# Antibody contacts with a sigma factor domain from Tuwongella immobilis

The site on the RNA polymerase Sigma70_r4_2 domain of Tuwongella immobilis posed a mixed chemical problem. Its helices and loops set charged and polar side chains among leucines, prolines and a methionine, so a binder had to cover nonpolar surface without leaving polar groups stranded.

Target sequence: MEESEWARLLKPLTPHQRKILSLRYRIGLSEKEVAIMLGLSESTIGTTCAHCIRELRSLFSHTNTRLAAAS

Starting antibody Fv: VH: EVKLEESGGGLVQPGGSMKLSCAASGFNIQFHDIDWVRQSPEKGLEWVAEIKDILEGGAIHYAESVKGRFTVSRDDSKSSVYLQMNSLRAEDTGIYYCSGLDYEYWGQGTLVTVSA VL: QVVLTQSPGIMSASPGEKVTITCSASSSVDFMYWFQQKPGTSPKLWIYSTRFLASGVPARFRGSGSGTSYSLTISRMEAEDAATYYCQQTDEFPWTFGGGTKLEIK

In silico complex, binder last:
């Protein structure tokens, strides 16, 4: 929902990272489905998601709780 | 493993044409942006053109210095992106790279020399 | 277009020294990218979105800044860090690079 809010939360990430997170959590594709679509390994998708979520939580832990609602 | 490889560079006279290829493997090229970047001693690194992934309609953007002379195209069945360069000038001389996954991966580069 | 000016153009540092390279933008940008390039090789993404290290980049590297002033810092210079470093903005089309900073080991 709130596409502009989603885009704002992901702004610190690269376009590639934003694509992976959007496919996983906005569209709702599984790690396997994203991997097949992008032609990358499933472990690469999982590692990327975990890293990105960890970084976003760190950035927003003291100023905003919106990332916690997205995960 | 993700790999990009440029080819097609060489020596060409001013006003001439040349077509560069960027062959991609290890990822599905249609779902990723591909950028062309060139490098010369005089100007350093210079962004040339970008073709967006299919999720963004495959939109193509050019640097002002090459607009109207260069054309980017993609052939997804060959996992390749091309840079057609026309009306070449001495200032177009440089090493041409293709780059993907938001500059995380670069090819080795191909040298283009525009000289009379 | 946004012009990026890197400073210094060339510098040397001894092993263990702290190194700071700066990138100044002609207008405000939200983020800065940094690339490392060694002679005869392609540029490598080094720092993305101002402060995040690319895969495989040693923890001694740090990126910081905002607005028109950005920097890349090496807490303790290593011989392998000798390279040319470029900043890049992708906030405002056309994407532009800085002129580079050549970092040499003493």
């Amino acid at each position: 929902m709130e596409e502009s809010e989603w885009a704002r939360l992901l702004k610190p990430l690269t376009p590639h990272q934003r694509k992976i997170l959007s496919l996983r959590y906005r569209i709702g594709l599984s790690e396997k489905e994203v991997a097949i679509m992008l032609g990358l390994s499933e472990s690469t998708i999982g590692t990327t998601c975990a890293h990105c979520i960890r970084e976003l939580r760190s950035l927003f832990s003291h100023t905003n709780t919106r990332l916690a609602a997205a995960s | 493993e993700v790999k990009l490889e440029e080819s097609g560079g060489g020596l060409v006279q001013p006003g001439g044409s040349m077509k560069l290829s960027c062959a991609a493997s290890g990822f599905n090229i249609q779902f990723h942006d591909i950028d062309w970047v060139r490098q010369s001693p005089e100007k350093g690194l210079e962004w040339v053109a970008e073709i967006k992934d299919i999720l963004e309609g495959g939109a193509i953007h050019y640097a002002e210095s090459v607009k109207g002379r260069f054309t980017v195209s993609r052939d997804d069945s060959k996992s390749s992106v091309y840079l057609q360069m026309n009306s070449l000038r001495a200032e177009d001389t440089g090493i041409y790279y293709c780059s993907g996954l938001d500059y995380e991966y670069w090819g080795q580069g191909t040298l283009v020399t525009v000289s009379a | 277009q946004v012009v990026l000016t890197q400073s210094p153009g060339i510098m040397s540092a001894s092993p263990g020294e702290k190194v700071t390279i700066t990138c100044s933008a002609s207008s405000s940008v939200d983020f800065m990218y940094w690339f490392q390039q060694k002679p005869g090789t392609s540029p490598k993404l080094w720092i993305y979105s101002t402060r995040f290290l690319a895969s495989g980049v040693p923890a001694r590297f740090r990126g910081s800044g905002s607005g028109t002033s950005y920097s890349l810092t090496i807490s303790r210079m290593e011989a392998e860090d000798a390279a040319t470093y470029y900043c890049q903005q992708t906030d405002e089309f056309p994407w532009t690079f800085g002129g580079g900073t050549k970092l040499e080991i003493k």

All structures and binding changes described here were computed, and none was checked by measurement. H: and L: mark the binder's heavy and light chains, while target residues carry no prefix. Numbering runs sequentially along each chain. Every design was made from the working design, the best found up to that point.

## 1. L:Y33E

L:Y33, in CDR-L1, lightly brushed T14 and P15. With glutamate engineered in, the target was predicted to find the binder a far looser partner. The complex could not be modelled reliably, but a carboxylate partly shielded from water beside a proline may have been costly.

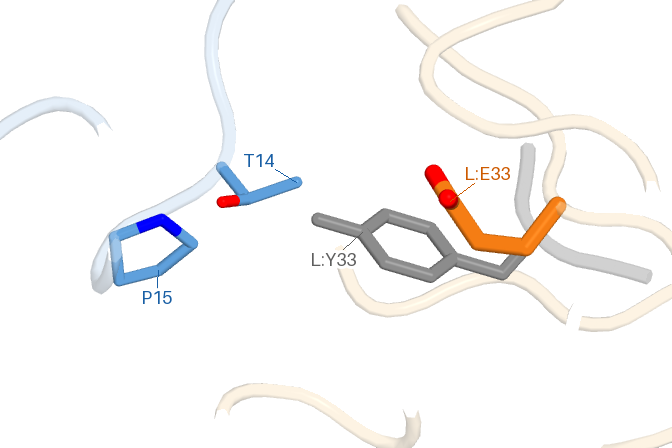
L:Y33E is shown near T14 and P15, with the old side chain gray, the new one orange and target residues blue. Dashes in these pictures mark polar contacts in a single prediction; the text counts only contacts that most of the models share.

## 2. H:L101I

H:L101, in CDR-H3, rested against the target's H16. When the binder took on isoleucine, its predicted engagement was preserved, and the working design stayed as it was. Isoleucine also lay against H16, and H:D102 gained a hydrogen bond to T14. In this background, the two isomers seemed to do much the same job.

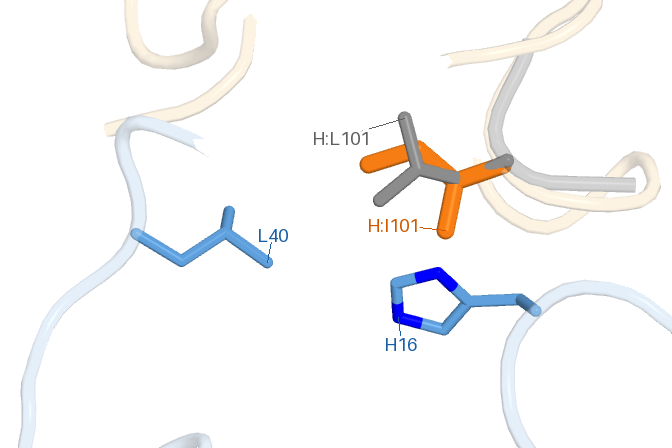
H:L101I is shown with target residues H16 and L40.

## 3. H:N28V and L:Y33Q

H:N28, in CDR-H1, hydrogen-bonded to the M37 backbone, lay against L38 and shared a main-chain hydrogen bond with it. L:Y33 grazed T14 and P15. Computed binding by the variant trailed that of the working design by a wide margin. No dependable structure emerged. Valine lacks asparagine's hydrogen-bonding amide, a plausible cost, although the glutamine could also have been responsible.

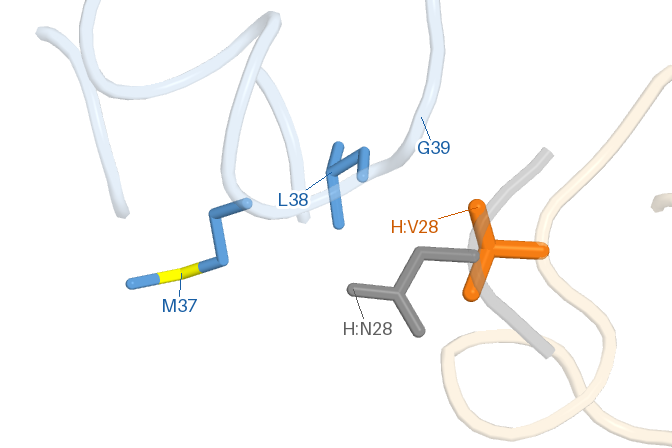
H:N28V is shown beside M37, L38 and G39.

## 4. H:F27Y, H:D53T and L:F52L

H:F27 (CDR-H1) skimmed L38, G39 and L40, H:D53 (CDR-H2) formed a salt bridge with K19, and L:F52 (CDR-L2) leaned on E55 and L59. With these mutations in place, the modelled binder appeared to underperform the working design severely. Its placement was uncertain. Threonine could not keep the salt bridge, but that loss was inseparable from the two aromatic changes.

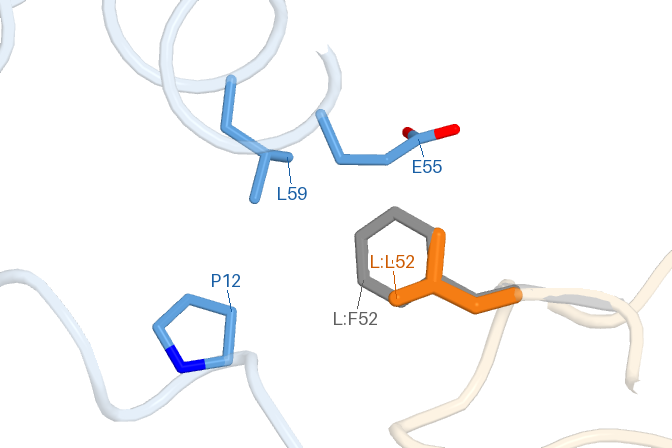
L:F52L is overlaid on the earlier design's pose, near P12, E55 and L59.

## 5. H:E104Q

H:E104, in CDR-H3, made only glancing contact with H16. With glutamine introduced, the target was expected to find the binder an essentially unchanged partner, and the mutation was not kept. Glutamine met H16 just as lightly, suggesting that the charge mattered little here.

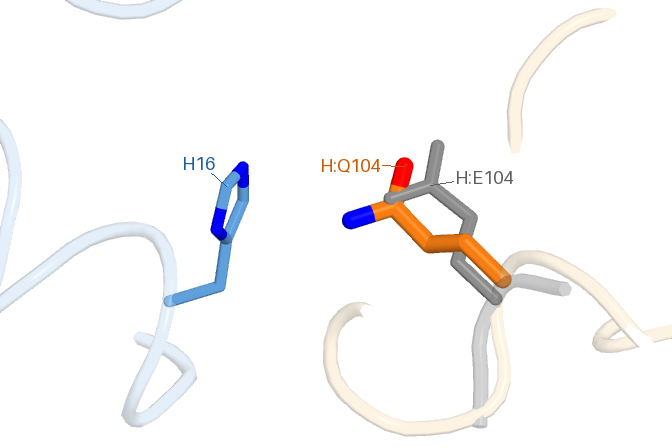
H:E104Q is shown next to the target's H16.

## 6. H:G26N

H:G26, in CDR-H1, sat just within reach of G39 and L40. Once the binder took on asparagine, its computed engagement was greatly impaired. No reliable contacts were available to explain this. The loop may have needed glycine's small size or its unusual backbone freedom.

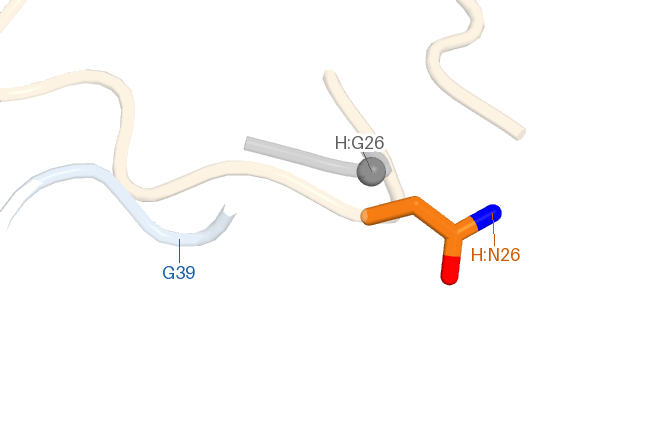
H:G26N is shown beside G39.

## 7. H:F27G and H:D102N

H:F27 lay at the edge of L38, G39 and L40. H:D102, in CDR-H3, nestled against P15 and H16 and hydrogen-bonded to the H16 backbone. Predicted binding by this variant fell far behind that of the working design, and no trustworthy arrangement was found. Removing the ring may have loosened CDR-H1, or a neutral amide may have accepted the backbone hydrogen bond less well than a carboxylate.

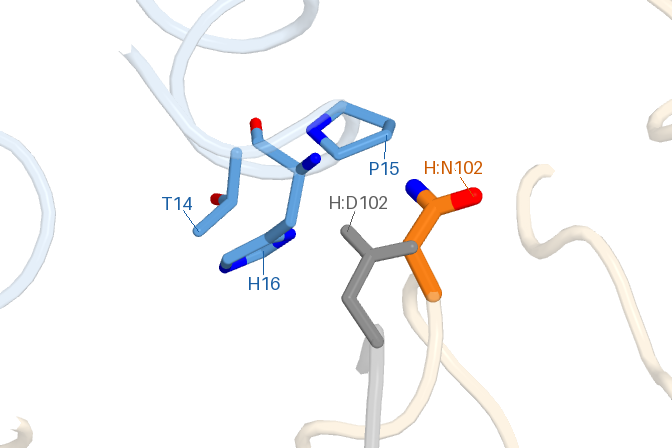
H:D102N is shown with T14, P15 and H16.

## 8. H:L55A, H:D102V and L:F31D

H:L55 (CDR-H2) grazed K19, H:D102 met P15 and H16, and L:F31 (CDR-L1) covered K11 and P12. Carrying all three mutations, the binder appeared in the prediction to fall far short of the working design. It could not be positioned with confidence. Both nonpolar surface and a hydrogen-bond acceptor had been removed, and either could have mattered.

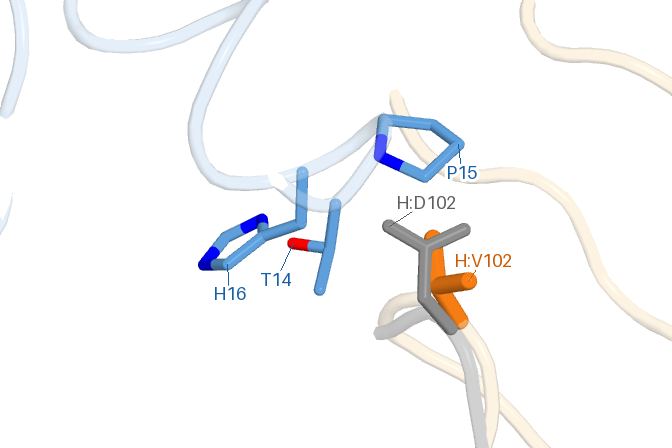
H:D102V is laid onto the earlier design's pose beside T14, P15 and H16.

## 9. H:N28V and H:D102V

Both original residues bonded to target backbone, H:N28 at M37 and L38, and H:D102 at H16. With two valines built in, the target was predicted to find the binder a much looser partner. The modelling gave no credible complex. Neither new side chain could form a hydrogen bond, which may have left target backbone groups unsatisfied.

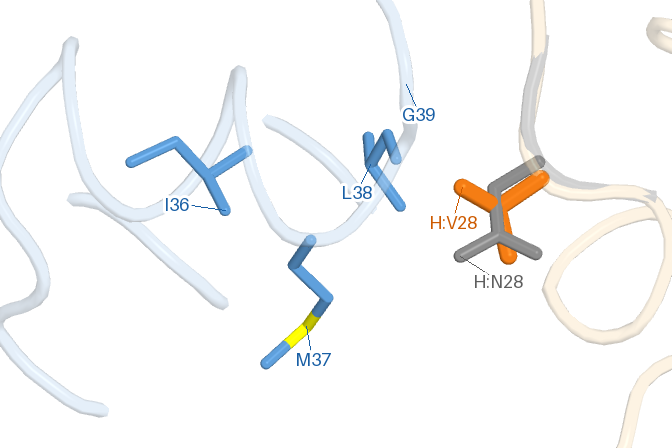
H:N28V is superimposed on the earlier design's pose with I36, M37, L38 and G39.

## 10. H:I29V, H:D33Y and L:W95Y

H:I29 and H:D33 in CDR-H1, and L:W95 in CDR-L3, had no consistent contact with the target. When the binder took on these mutations, its predicted engagement was greatly enhanced, and this became the working design.

H:Y33 now lay against P15, while the other two new residues still made no lasting contact. H:N28 added a hydrogen bond to the I36 backbone and contact with G39, and H:D102 bonded to T14. Aromatic rings pair well with proline, making the tyrosine an attractive explanation, but its companions could have helped by adjusting the loops.

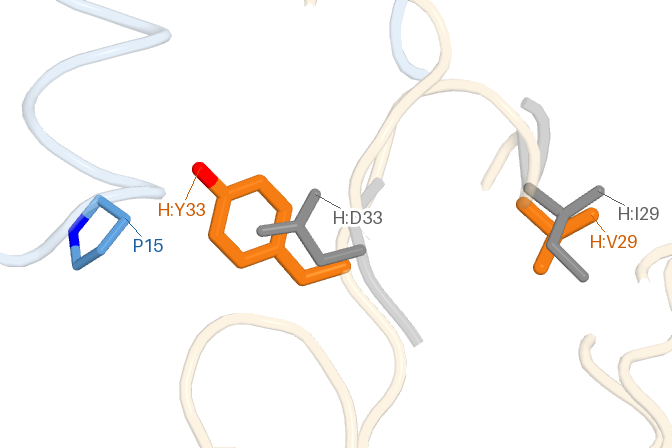
H:D33Y and H:I29V are shown with P15.

## 11. H:H32F and H:L101S

H:H32, in CDR-H1, touched L38 and hydrogen-bonded to its backbone, while H:L101 rested on H16. Modelled binding by the variant trailed that of the working design. Phenylalanine reached H16, L38 and L40, and serine hydrogen-bonded to H16, but the H:H32 backbone bond and the bond from H:D102 to T14 disappeared. The new contacts apparently did not repay the loss of those bonds and of leucine's bulk.

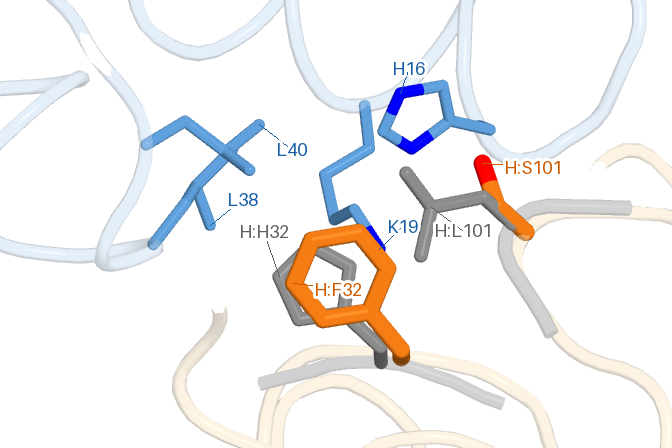
H:H32F and H:L101S are shown among H16, K19, L38 and L40.

## 12. H:F27Y, H:F31Y and H:D53Y

H:F27 skirted L38, G39 and L40, and H:D53 paired with K19. H:F31, in CDR-H1, covered M37 and L38 while its backbone hydrogen-bonded to K19. With three tyrosines in place, the modelled binder appeared to do far worse than the working design. Its position was unresolved. As in design 4, the salt bridge was removed alongside H:F27Y, so the blame could not be assigned.

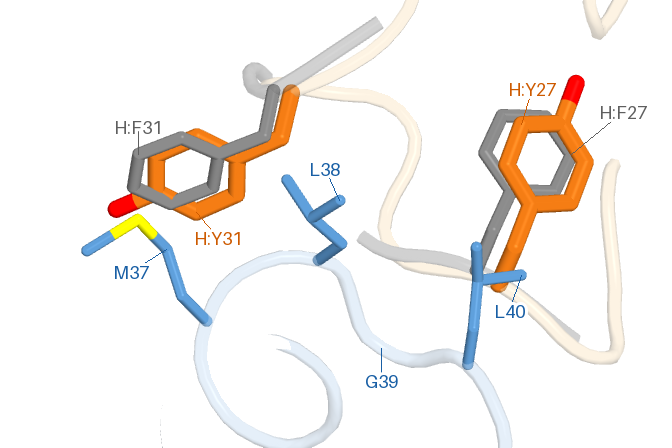
H:F31Y and H:F27Y are shown near M37, L38, G39 and L40.

## 13. H:L101I

H:L101 still lay against H16, now in a binder carrying the mutations of design 10. With isoleucine engineered in, the target was predicted to find the binder a tighter partner, and this became the working design. Isoleucine kept the H16 contact, while H:D102 lost its contact with P15, which did not explain the gain. The same mutation had been neutral in design 2, so its value seemed to depend on the surrounding residues.

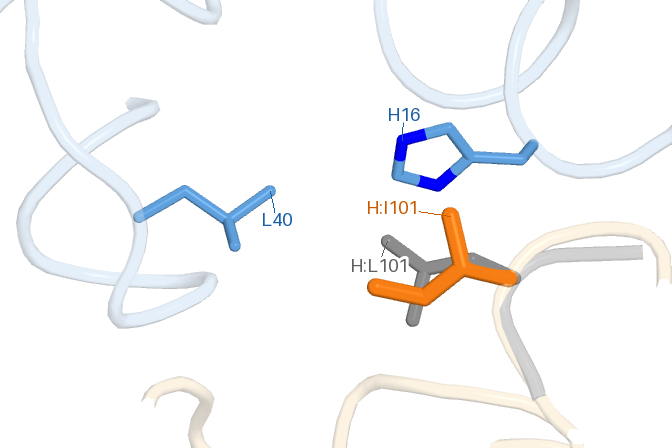
H:L101I is shown alongside H16 and L40.

## 14. H:E104Q and L:Y33V

H:E104 by now had no persistent target contact, and L:Y33 still brushed T14 and P15. When the binder took on both mutations, its computed engagement was enhanced, and both entered the working design. Glutamine grazed H16, valine made no regular contact, and H:H32 gained contact with L40.

The neutral result of design 5 pointed toward the valine, though the background had since changed. Tyrosine was evidently dispensable here, suggesting that design 1 had suffered more from the added glutamate than from the missing ring.

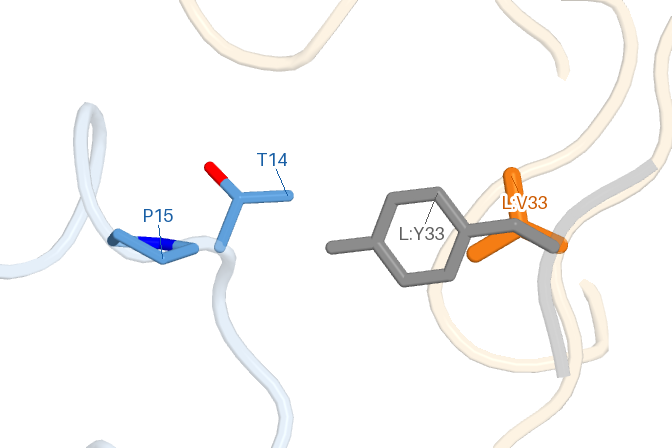
L:Y33V is shown near T14 and P15.

## 15. L:R51Y

L:R51, in CDR-L2, hydrogen-bonded to S58 and lay along L59. Predicted binding by the tyrosine variant resembled that of the working design, which was retained. Tyrosine kept the L59 contact and bonded to R66 instead of S58, apparently an even trade.

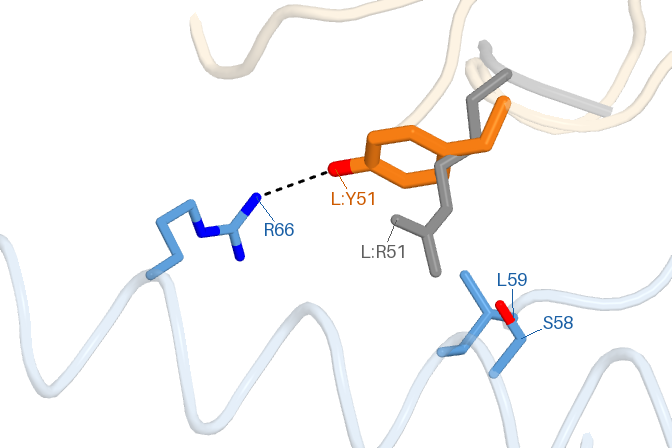
L:R51Y is shown with S58, L59 and R66.

## 16. H:I101A

H:I101 sat against H16. With alanine in place, the binder appeared by computation to underperform the working design badly, and no convincing complex was obtained. A methyl group probably covered too little of the histidine ring, and it could not offer the hydrogen bond that serine had made.

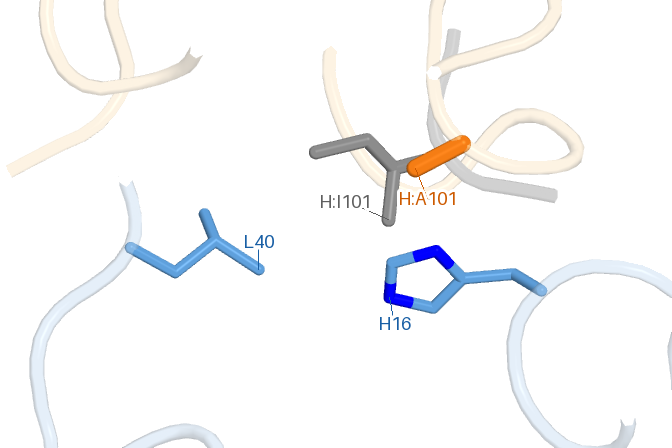
H:I101A is shown near H16 and L40.

## 17. H:F27H and H:D102N

H:F27 lightly met L38, G39 and L40. H:D102 pressed against T14 and H16, hydrogen-bonding to T14 and the H16 backbone. With both mutations introduced, the target was expected to find the binder a far looser partner. The bound geometry was unreliable. Loss of the carboxylate was again plausible as a cause, but, as in design 7, H:F27 had changed too.

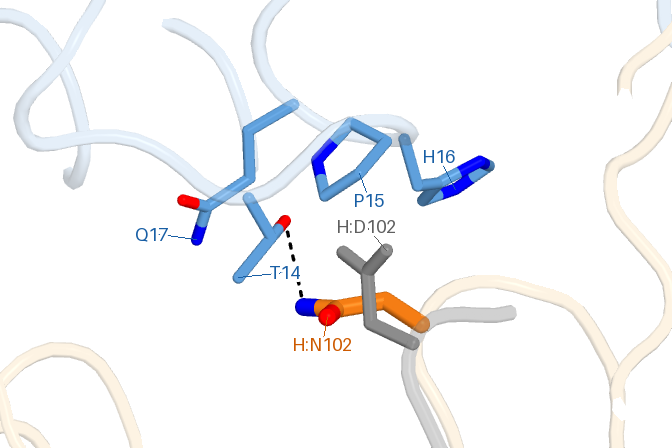
H:D102N is shown beside T14, P15, H16 and Q17.

## The final design and what the target favored

Design 14 was the best overall and was predicted to bind far better than the start. It carried H:I29V, H:D33Y, H:L101I, H:E104Q, L:Y33V and L:W95Y.

Final sequence: VH: EVKLEESGGGLVQPGGSMKLSCAASGFNVQFHYIDWVRQSPEKGLEWVAEIKDILEGGAIHYAESVKGRFTVSRDDSKSSVYLQMNSLRAEDTGIYYCSGIDYQYWGQGTLVTVSA VL: QVVLTQSPGIMSASPGEKVTITCSASSSVDFMVWFQQKPGTSPKLWIYSTRFLASGVPARFRGSGSGTSYSLTISRMEAEDAATYYCQQTDEFPYTFGGGTKLEIK

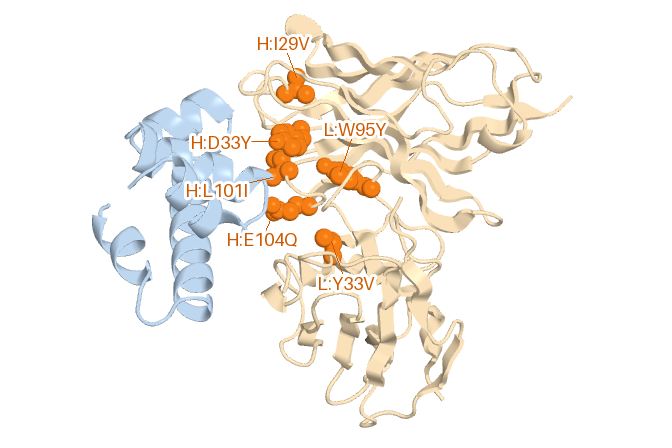
The whole final complex is shown with the target pale blue, the binder pale orange and side chains that differ from the start as orange spheres.

Around T14, P15 and H16, the predictions favored a hydrogen-bonding aspartate at H:102 beside a bulky aliphatic residue at H:101, preferably isoleucine in the later background. A tyrosine at H:33 covered P15 and belonged to the largest improvement, though it was never tested alone. From I36 to L40, the favored arrangement combined backbone hydrogen bonds from H:N28 and H:H32 with nonpolar cover from H:F31. H:D53 supplied the countercharge for K19, with H:L55 alongside.

The light chain completed the modelled interface. L:D30 formed a salt bridge with K11, L:F31 covered K11 and P12, and L:S49 bonded to the P12 backbone. Framework residue L:Y48 hydrogen-bonded to Q17, H51 and E55, L:F52 lay on E55 and L59, and L:51 accepted arginine or tyrosine.

The clearest things to avoid, each strongly disfavored alone, were glutamate at L:33, asparagine at H:26 and alanine at H:101. Every design that replaced H:F27, H:N28, H:D53 or H:D102 also fared far worse, but always alongside other mutations. On that less direct evidence, the predictions favored keeping those residues too.